Designing a minibinder for a Gynuella sunshinyii pseudouridylate synthase

The target is the 23S RNA-specific pseudouridylate synthase from Gynuella sunshinyii.

Target sequence: MNEKKEKPNVANMKIHFSHTDFIVVDKPSGLPVHGDQANNVVDLWRQHLGQEVFPCHRLDKDTSGLLLLALNTEAAAELSQQFFLRKVEKYYFGVSTARPKKSQGKVIGDLKKSRNGNYKLTRELKNPAVTYFFSRGLKPGYRALLFKPLTGQTHQLRVIAKSLGAPLLGDPRYDGNNADRMYLHACYLKFDYQQQSYANWLPPDTGDLFKELLLPEDDPWRHPEQLDWPV

Starting binder sequence: MIVLSESFEKPADEPSEENRRNVRRLIAENLGITDAELRRVMIGEGFALVEFRHRGRIYALLLVDRDGEWRVKSLIQLD

A model of the two together, with the target as the first chain:
């Protein structure tokens, strides 16, 4: 068998929502959003659509879930501004093999570069990352995490999870145990565009433990935007 | 002509020194502000988002490039 895997294409990235000026896609784990590598989300969609595609925000390579892509430069600027001004509402699911130091709450602090491209949480508040979270049991030995980041800094939720003593499963960079994937998924994305609101919900569908995360309609985590978040 | 390199592949708060110099030049040319203290910079294709401090206030600036000419699209005082 060829050691090289199948070339990624957009068939693995379902369009969740389509608008004249943007698309919302389901980014798979393991595919970078943008970069020097030829196989990234933006370049694959440019090739598929035969037109310009622009990132408005990013997810880490191994994070899955909702990703917003603009289809022209004016939309790219306007949508990117929503993220920059922190007007976007985002929620993420994660899984850890450890209990967080507290079952829910707020984590705030600067993220500073450390060794080997890693980041660490500090007590400084020059440009702090701000994250709220809940946690609960998923099954014996596993905790489910629900994050509401108000900021979008590099590796933010991975660093926050480690700082809570509950590193994300499948994230060896931040002390997570090996697994079939890194367990972080962008499940909800709400943004405004030209005076209309667009809210998107996409539960995770890959990863053995994400398949255990059953979210029937009456589960409070099925509607993370309706939870009593401390603001 | 001022050219800004994209920074989506790097932390949003770590633009290159060249990008930082060019952003300061754009602020001076478009707003007449020569002493802006840059806080956050995000550079995309044909636009730049800048948070800066000037005379004790914090601003969010959106610059867009139209055919090699950078223009202010919006300027918002955050505090």
């Amino acid at each position: 068998m060829n050691e090289k895997k199948e070339k990624p294409n957009v068939a693995n990235m379902k369009i969740h929502f389509s608008h004249t000026d943007f698309i919302v896609v389901d980014k798979p784990s393991g595919l970078p959003v943008h970069g020097d590598q030829a196989n990234n989300v933006v370049d694959l969609w440019r090739q598929h659509l035969g037109q310009e595609v622009f990132p408005c925000h990013r997810l880490d390579k191994d994070t899955s879930g909702l990703l917003l892509l603009a289809l022209n430069t004016e939309a790219a600027a306007e949508l990117s501004q929503q993220f920059f001004l922190r007007k976007v509402e985002k929620y993420y699911f994660g899984v850890s093999t450890a209990r967080p130091k507290k079952s829910q709450g707020k984590v705030i602090g600067d993220l500073k570069k450390s060794r080997n491209g890693n980041y660490k949480l500090t007590r400084e508040l020059k440009n702090p990352a701000v994250t709220y979270f809940f946690s609960r049991g998923l099954k014996p030995g596993y905790r489910a995490l629900l994050f509401k980041p108000l900021t979008g800094q590099t590796h933010q939720l991975r660093v926050i999870a480690k700082s809570l003593g509950a590193p994300l499963l499948g994230d060896p960079r931040y002390d997570g145990n090996n697994a079939d994937r890194m367990y972080l998924h962008a499940c909800y994305l709400k943004f405004d565009y030209q005076q209309q609101s667009y809210a998107n919900w996409l539960p995770p569908d890959t990863g053995d433990l994400f398949k255990e995360l059953l979210l029937p309609e009456d589960d409070p985590w099925r509607h993370p935007e309706q939870l009593d978040w401390p603001v | 002509m001022i050219v800004l390199s994209e920074s989506f592949e790097k932390p949003a708060d770590e633009p290159s020194e060249e990008n930082r110099r060019n952003v300061r030049r754009l602020i001076a040319e478009n707003l007449g502000i020569t002493d802006a203290e840059l806080r956050r910079v995000m550079i995309g294709e044909g636009f730049a988002l800048v948070e800066f401090r000037h005379r004790g206030r914090i601003y969010a600036l959106l610059l867009v490039d139209r055919d090699g000419e950078w223009r202010v699209k919006s300027l918002i005082q955050l505090d």

Nothing here is measured in the lab: every structure and binding outcome is a computed prediction.

Variant 1. Mutating the binder's Glu6 to Arg and Leu49 to Arg is predicted to diminish binding sharply. In the starting design, our first template, Glu6 sits in a loop and hydrogen bonds to the target's His34. Leu49, on the second strand, rests against the target's helical Ser80, Gln81 and Phe84. The variant has no reliable docked position. Burying a charge at 49 is probably costly, but either mutation could be responsible, and neither is kept.

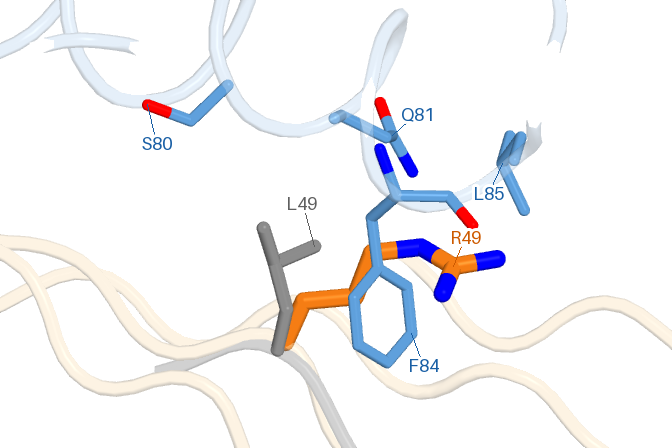
Leu49 to Arg overlaid on the earlier pose near Ser80, Gln81, Phe84 and Leu85, with the old side chain gray, the new one orange and target residues blue. Dashes in these pictures mark polar contacts in a single prediction; the text counts only contacts that most of the models share.

Variant 2. Leu49 to Phe, on its own, is predicted to diminish binding greatly. The model can no longer place the binder with confidence. Phenylalanine is hydrophobic like leucine, but its rigid ring may not fit the space beside the target's Ser80, Gln81 and Phe84. Leu49 stays.

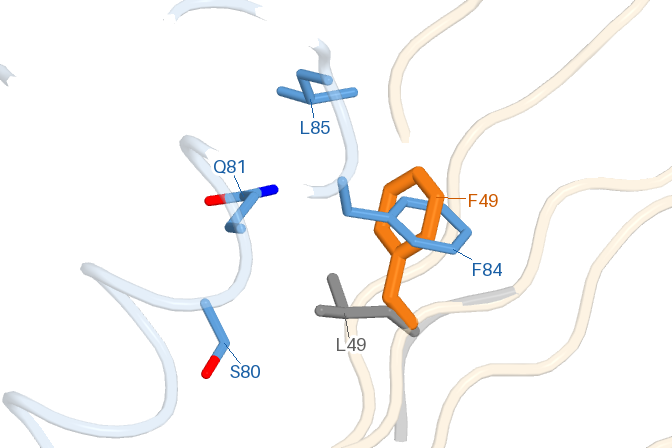
Leu49 to Phe overlaid on the earlier pose, with target Ser80, Gln81, Phe84 and Leu85.

Variant 3. Changing Phe47 to Asp, also on the second strand, is predicted to diminish binding steeply. The template's ring covers the target's Ala76, Ala77 and Ser80, small residues that leave room for a broad side chain to lie against the helix. Aspartate is short and charged, a likely mismatch for this mostly nonpolar patch. No dependable pose emerges, and the mutation is dropped.

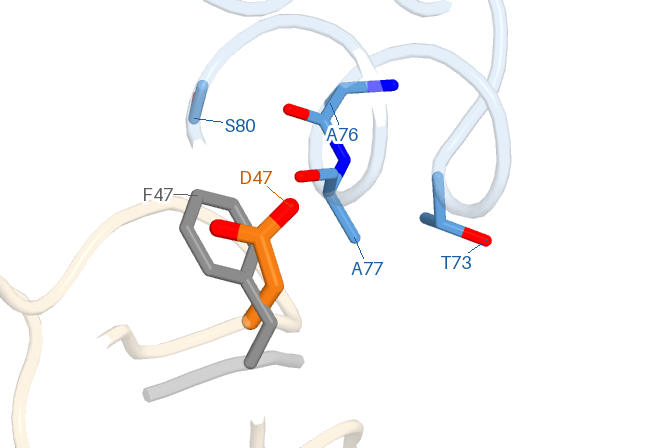
Phe47 to Asp overlaid on the earlier pose, with target Thr73, Ala76, Ala77 and Ser80.

Variant 4. Val50 to Leu, further along that strand, is predicted to boost binding. Both side chains only graze the target's Phe84, so their direct contacts don't explain the gain. Elsewhere, the binder's Phe8 picks up packing against the target's His34, which suggests that the larger residue helps indirectly by adjusting how the binder sits. This variant becomes the template.

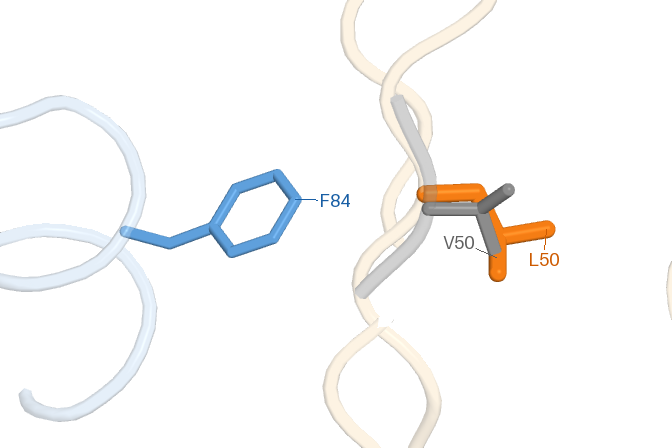
Val50 to Leu, with target Phe84.

Variant 5. Swapping Leu49 to Ile is predicted to diminish binding. Isoleucine still meets the target's Ser80, Gln81 and Phe84, so no partner is lost. The two residues are the same size, but isoleucine branches closer to the backbone and may fill the space less snugly. The template keeps leucine.

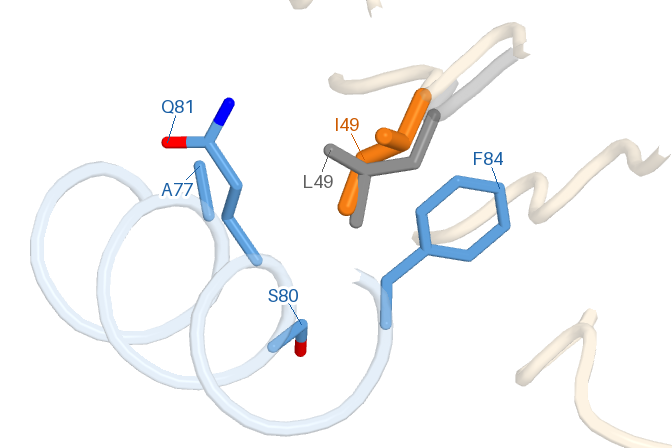
Leu49 to Ile, with target Ala77, Ser80, Gln81 and Phe84.

Variant 6. With Glu14 to Gln, in a binder loop, the prediction is greatly diminished binding. Glu14 forms a salt bridge with the target's Lys113 in the starting design, though in the current template it only brushes Lys113 and Tyr119. Glutamine holds no lasting contact, the binder shifts, and its Phe8 loses the packing on His34. Since the two side chains have nearly the same shape, the negative charge may be what helps position this loop. Glu14 is retained.

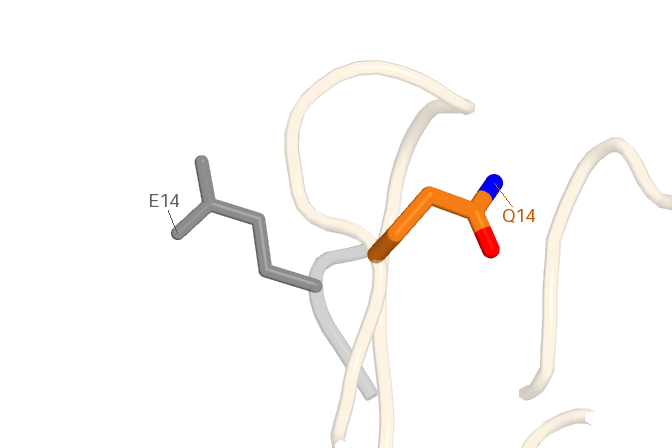
Glu14 to Gln, with the old binder overlaid on the new pose and no target residue near enough to draw.

Variant 7. Leu49 to Trp is predicted to diminish binding drastically. Leucine's packing on the target's Ser80, Gln81 and Phe84 gives way to a complex with no trustworthy pose. As with phenylalanine, a bulky ring seems to be more than this site can hold. The template is unchanged.

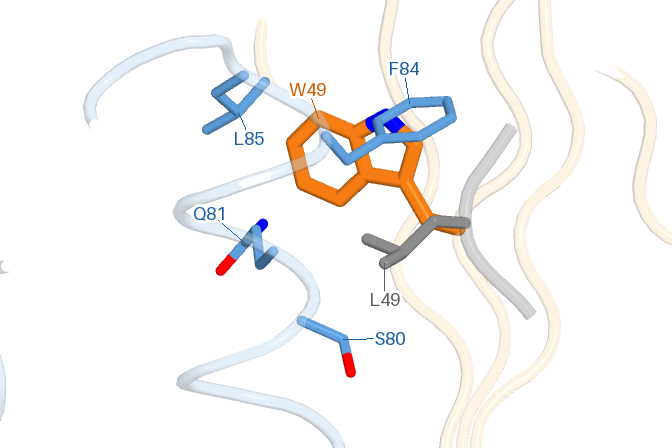
Leu49 to Trp overlaid on the earlier pose, with target Ser80, Gln81, Phe84 and Leu85.

Variant 8. Together, Pro11 to Ala and Leu50 to Met are predicted to diminish binding severely. In the template, the loop residue Pro11 lightly touches the target's Arg58 and Thr154, while Leu50 skims Phe84. Such faint contacts don't explain why the variant's placement becomes uncertain. Losing proline may loosen the loop, or methionine may disturb the binder's own packing. Both mutations are set aside.

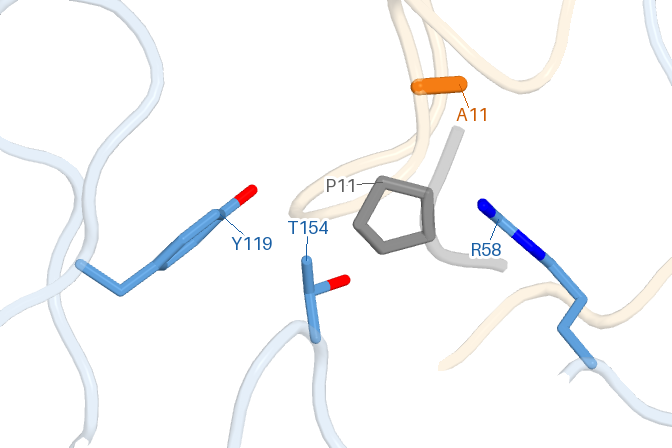
Pro11 to Ala overlaid on the earlier pose, with target Arg58, Tyr119 and Thr154.

Variant 9. The loop mutation Pro15 to Leu is predicted to boost binding. Neither residue stays in touch with the target, so the contacts offer no explanation. Proline restricts the backbone, and replacing it might let neighbors such as the binder's Glu14 settle more favorably. Leu15 joins Leu50 in the new template.

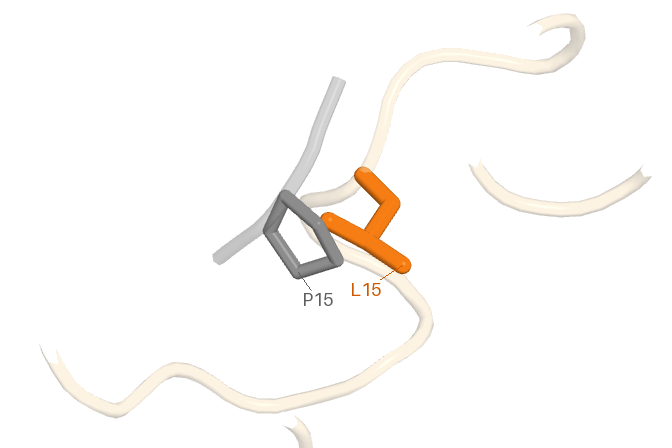
Pro15 to Leu, with no target residue near enough to draw.

Variant 10. Replacing Phe47 with Arg is predicted to diminish binding by a wide margin. With the ring gone from the target's Ala76, Ala77 and Ser80, the model finds no convincing arrangement. Both charges have now fared badly here, one on a short side chain and one on a long one, which suggests that the patch needs nonpolar cover. Phe47 remains.

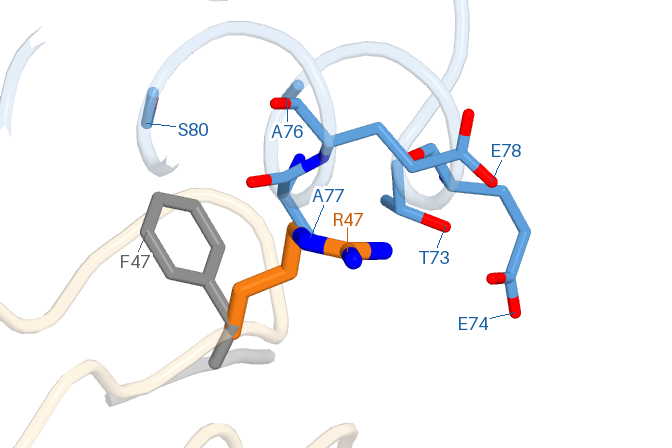
Phe47 to Arg overlaid on the earlier pose, with target Thr73, Glu74, Ala76, Ala77, Glu78 and Ser80.

Variant 11. Pairing Leu49 to Phe with Leu50 to Tyr is predicted to diminish binding heavily. The template's Leu49 presses on the target's Ser80, Gln81 and Phe84, and Leu50 just reaches Phe84, but the variant cannot be docked reliably. Phe49 had the same effect alone in variant 2, so we learn little about Tyr50 except that it offers no rescue. Both leucines stay.

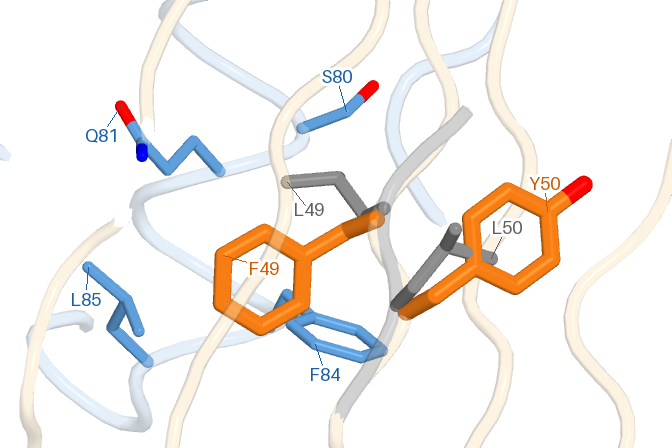
Leu49 to Phe and Leu50 to Tyr overlaid on the earlier pose, with target Ser80, Gln81, Phe84 and Leu85.

Variant 12. Glu6 to His, combined with Met42 to Asp on the first strand, is predicted to leave binding about the same. Glu6 by now makes only glancing contact with the target's His34, whereas histidine packs against it. Met42 lies on the target's Ser80 and Phe84, and the shorter aspartate keeps only Phe84. A gain at one site may offset a loss at the other, or both may matter little. Neither is carried forward.

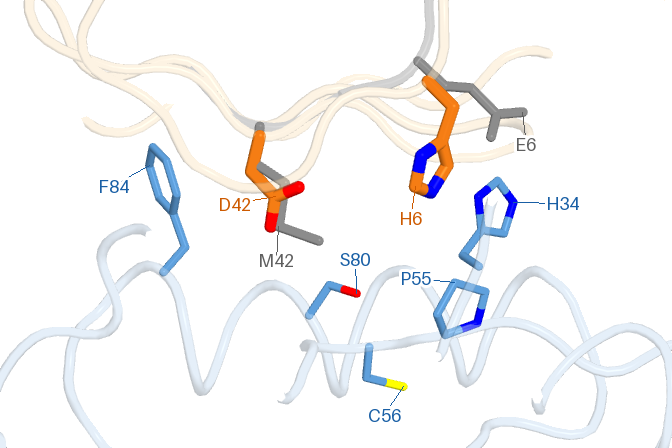
Met42 to Asp and Glu6 to His, with target His34, Pro55, Cys56, Ser80 and Phe84.

Variant 13. Arg40 to Met plus Phe47 to Ser is predicted to diminish binding sharply. Arg40, on the first strand, packs on the target's Phe84 and hydrogen bonds to its backbone, despite the like charge of the target's Arg86 nearby. Methionine's side chain cannot donate that bond, and serine is too small to replace the ring over Ala76, Ala77 and Ser80. No confident complex results. The earlier Phe47 variants make serine a suspect, though the effects can't be separated, and both mutations are discarded.

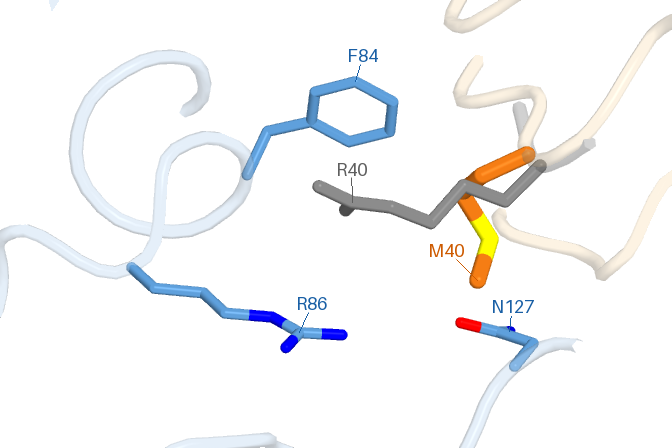
Arg40 to Met overlaid on the earlier pose, with target Phe84, Arg86 and Asn127.

Variant 14. Mutating Glu6 to Phe along with Ala60 to Ser, on the third strand, is predicted to boost binding. Where glutamate hardly meets the target's His34, phenylalanine packs on both His34 and Pro55, ring-shaped residues that suit an aromatic partner. Ala60 grazes the target's Leu85, and serine adds a light touch on Phe84. The new packing makes Phe6 the likelier contributor, but neither mutation is tested alone. Both enter the template.

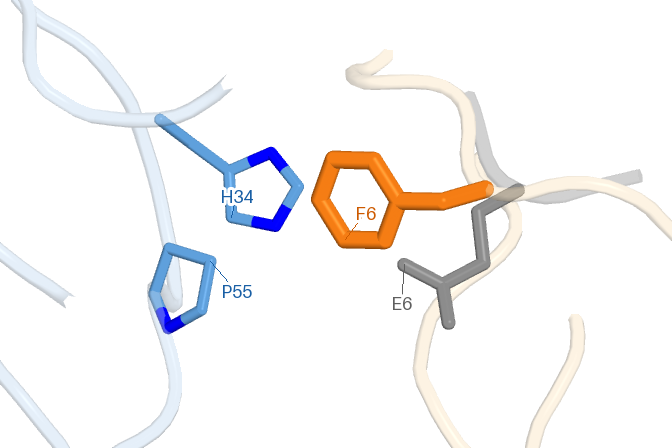
Glu6 to Phe, with target His34 and Pro55.

Variant 15. Phe8 to Ser, in the same loop as Phe6, is predicted to diminish binding greatly. The template's ring nestles among the target's His34, Pro55, His57 and Arg58. Serine manages only faint contact with Arg58 and Thr154. A small polar group apparently cannot replace the broad surface that anchors this loop, so Phe8 stays.

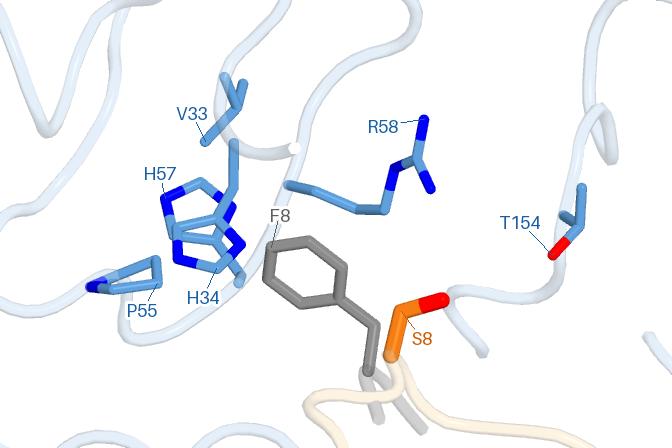
Phe8 to Ser, with target Val33, His34, Pro55, His57, Arg58 and Thr154.

Variant 16. Arg40 to Lys with its neighbor Val41 to Trp is predicted to diminish binding. Lysine preserves the packing and backbone hydrogen bond with the target's Phe84 and remains close to Arg86, but it loses arginine's contact with Asn127. Tryptophan, like valine, scarcely reaches Phe84. The cost could come from the lost contact or from added bulk within the binder, and neither mutation is kept.

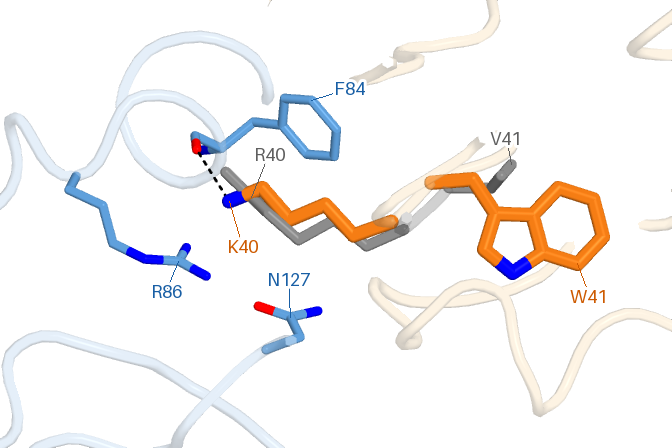
Arg40 to Lys and Val41 to Trp, with target Phe84, Arg86 and Asn127.

The best design overall is variant 14, which carries Glu6 to Phe, Pro15 to Leu, Val50 to Leu and Ala60 to Ser. It is predicted to bind far better than the starting design, and its interface is modelled with confidence.

Final binder sequence: MIVLSFSFEKPADELSEENRRNVRRLIAENLGITDAELRRVMIGEGFALLEFRHRGRIYSLLLVDRDGEWRVKSLIQLD

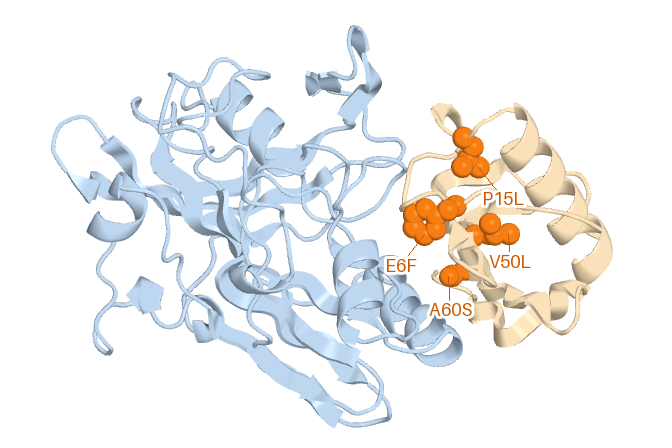
The whole final complex, with the target pale blue, the binder pale orange and side chains that differ from the start as orange spheres.

So what does this target want? Along its helix from Ala76 to Phe84, the predictions favor closely fitted hydrophobic side chains on the binder's strands: phenylalanine at 47 over the alanines, and leucine at 49 against Ser80, Gln81 and Phe84. The binder's Arg40, Met42 and Glu51 also gather around Phe84, with Met42 appearing more tolerant of change.

On the target's loops around His34 and Pro55, the predictions favor aromatic rings, clearly at binder position 8 and probably at 6. An acidic residue is preferred at 14, where glutamate ends up hydrogen bonded to the target's Tyr119. Leucines at 15 and 50 seem to help indirectly. Other polar links are present but untested: salt bridges from binder Asp13 to target Lys112 and binder Glu45 to target Arg46, and a hydrogen bond from binder Ser74 to target Gln81.

The predictions argue against a charge at 47, a ring or even isoleucine at 49, a small polar residue at 8, and neutralizing Glu14.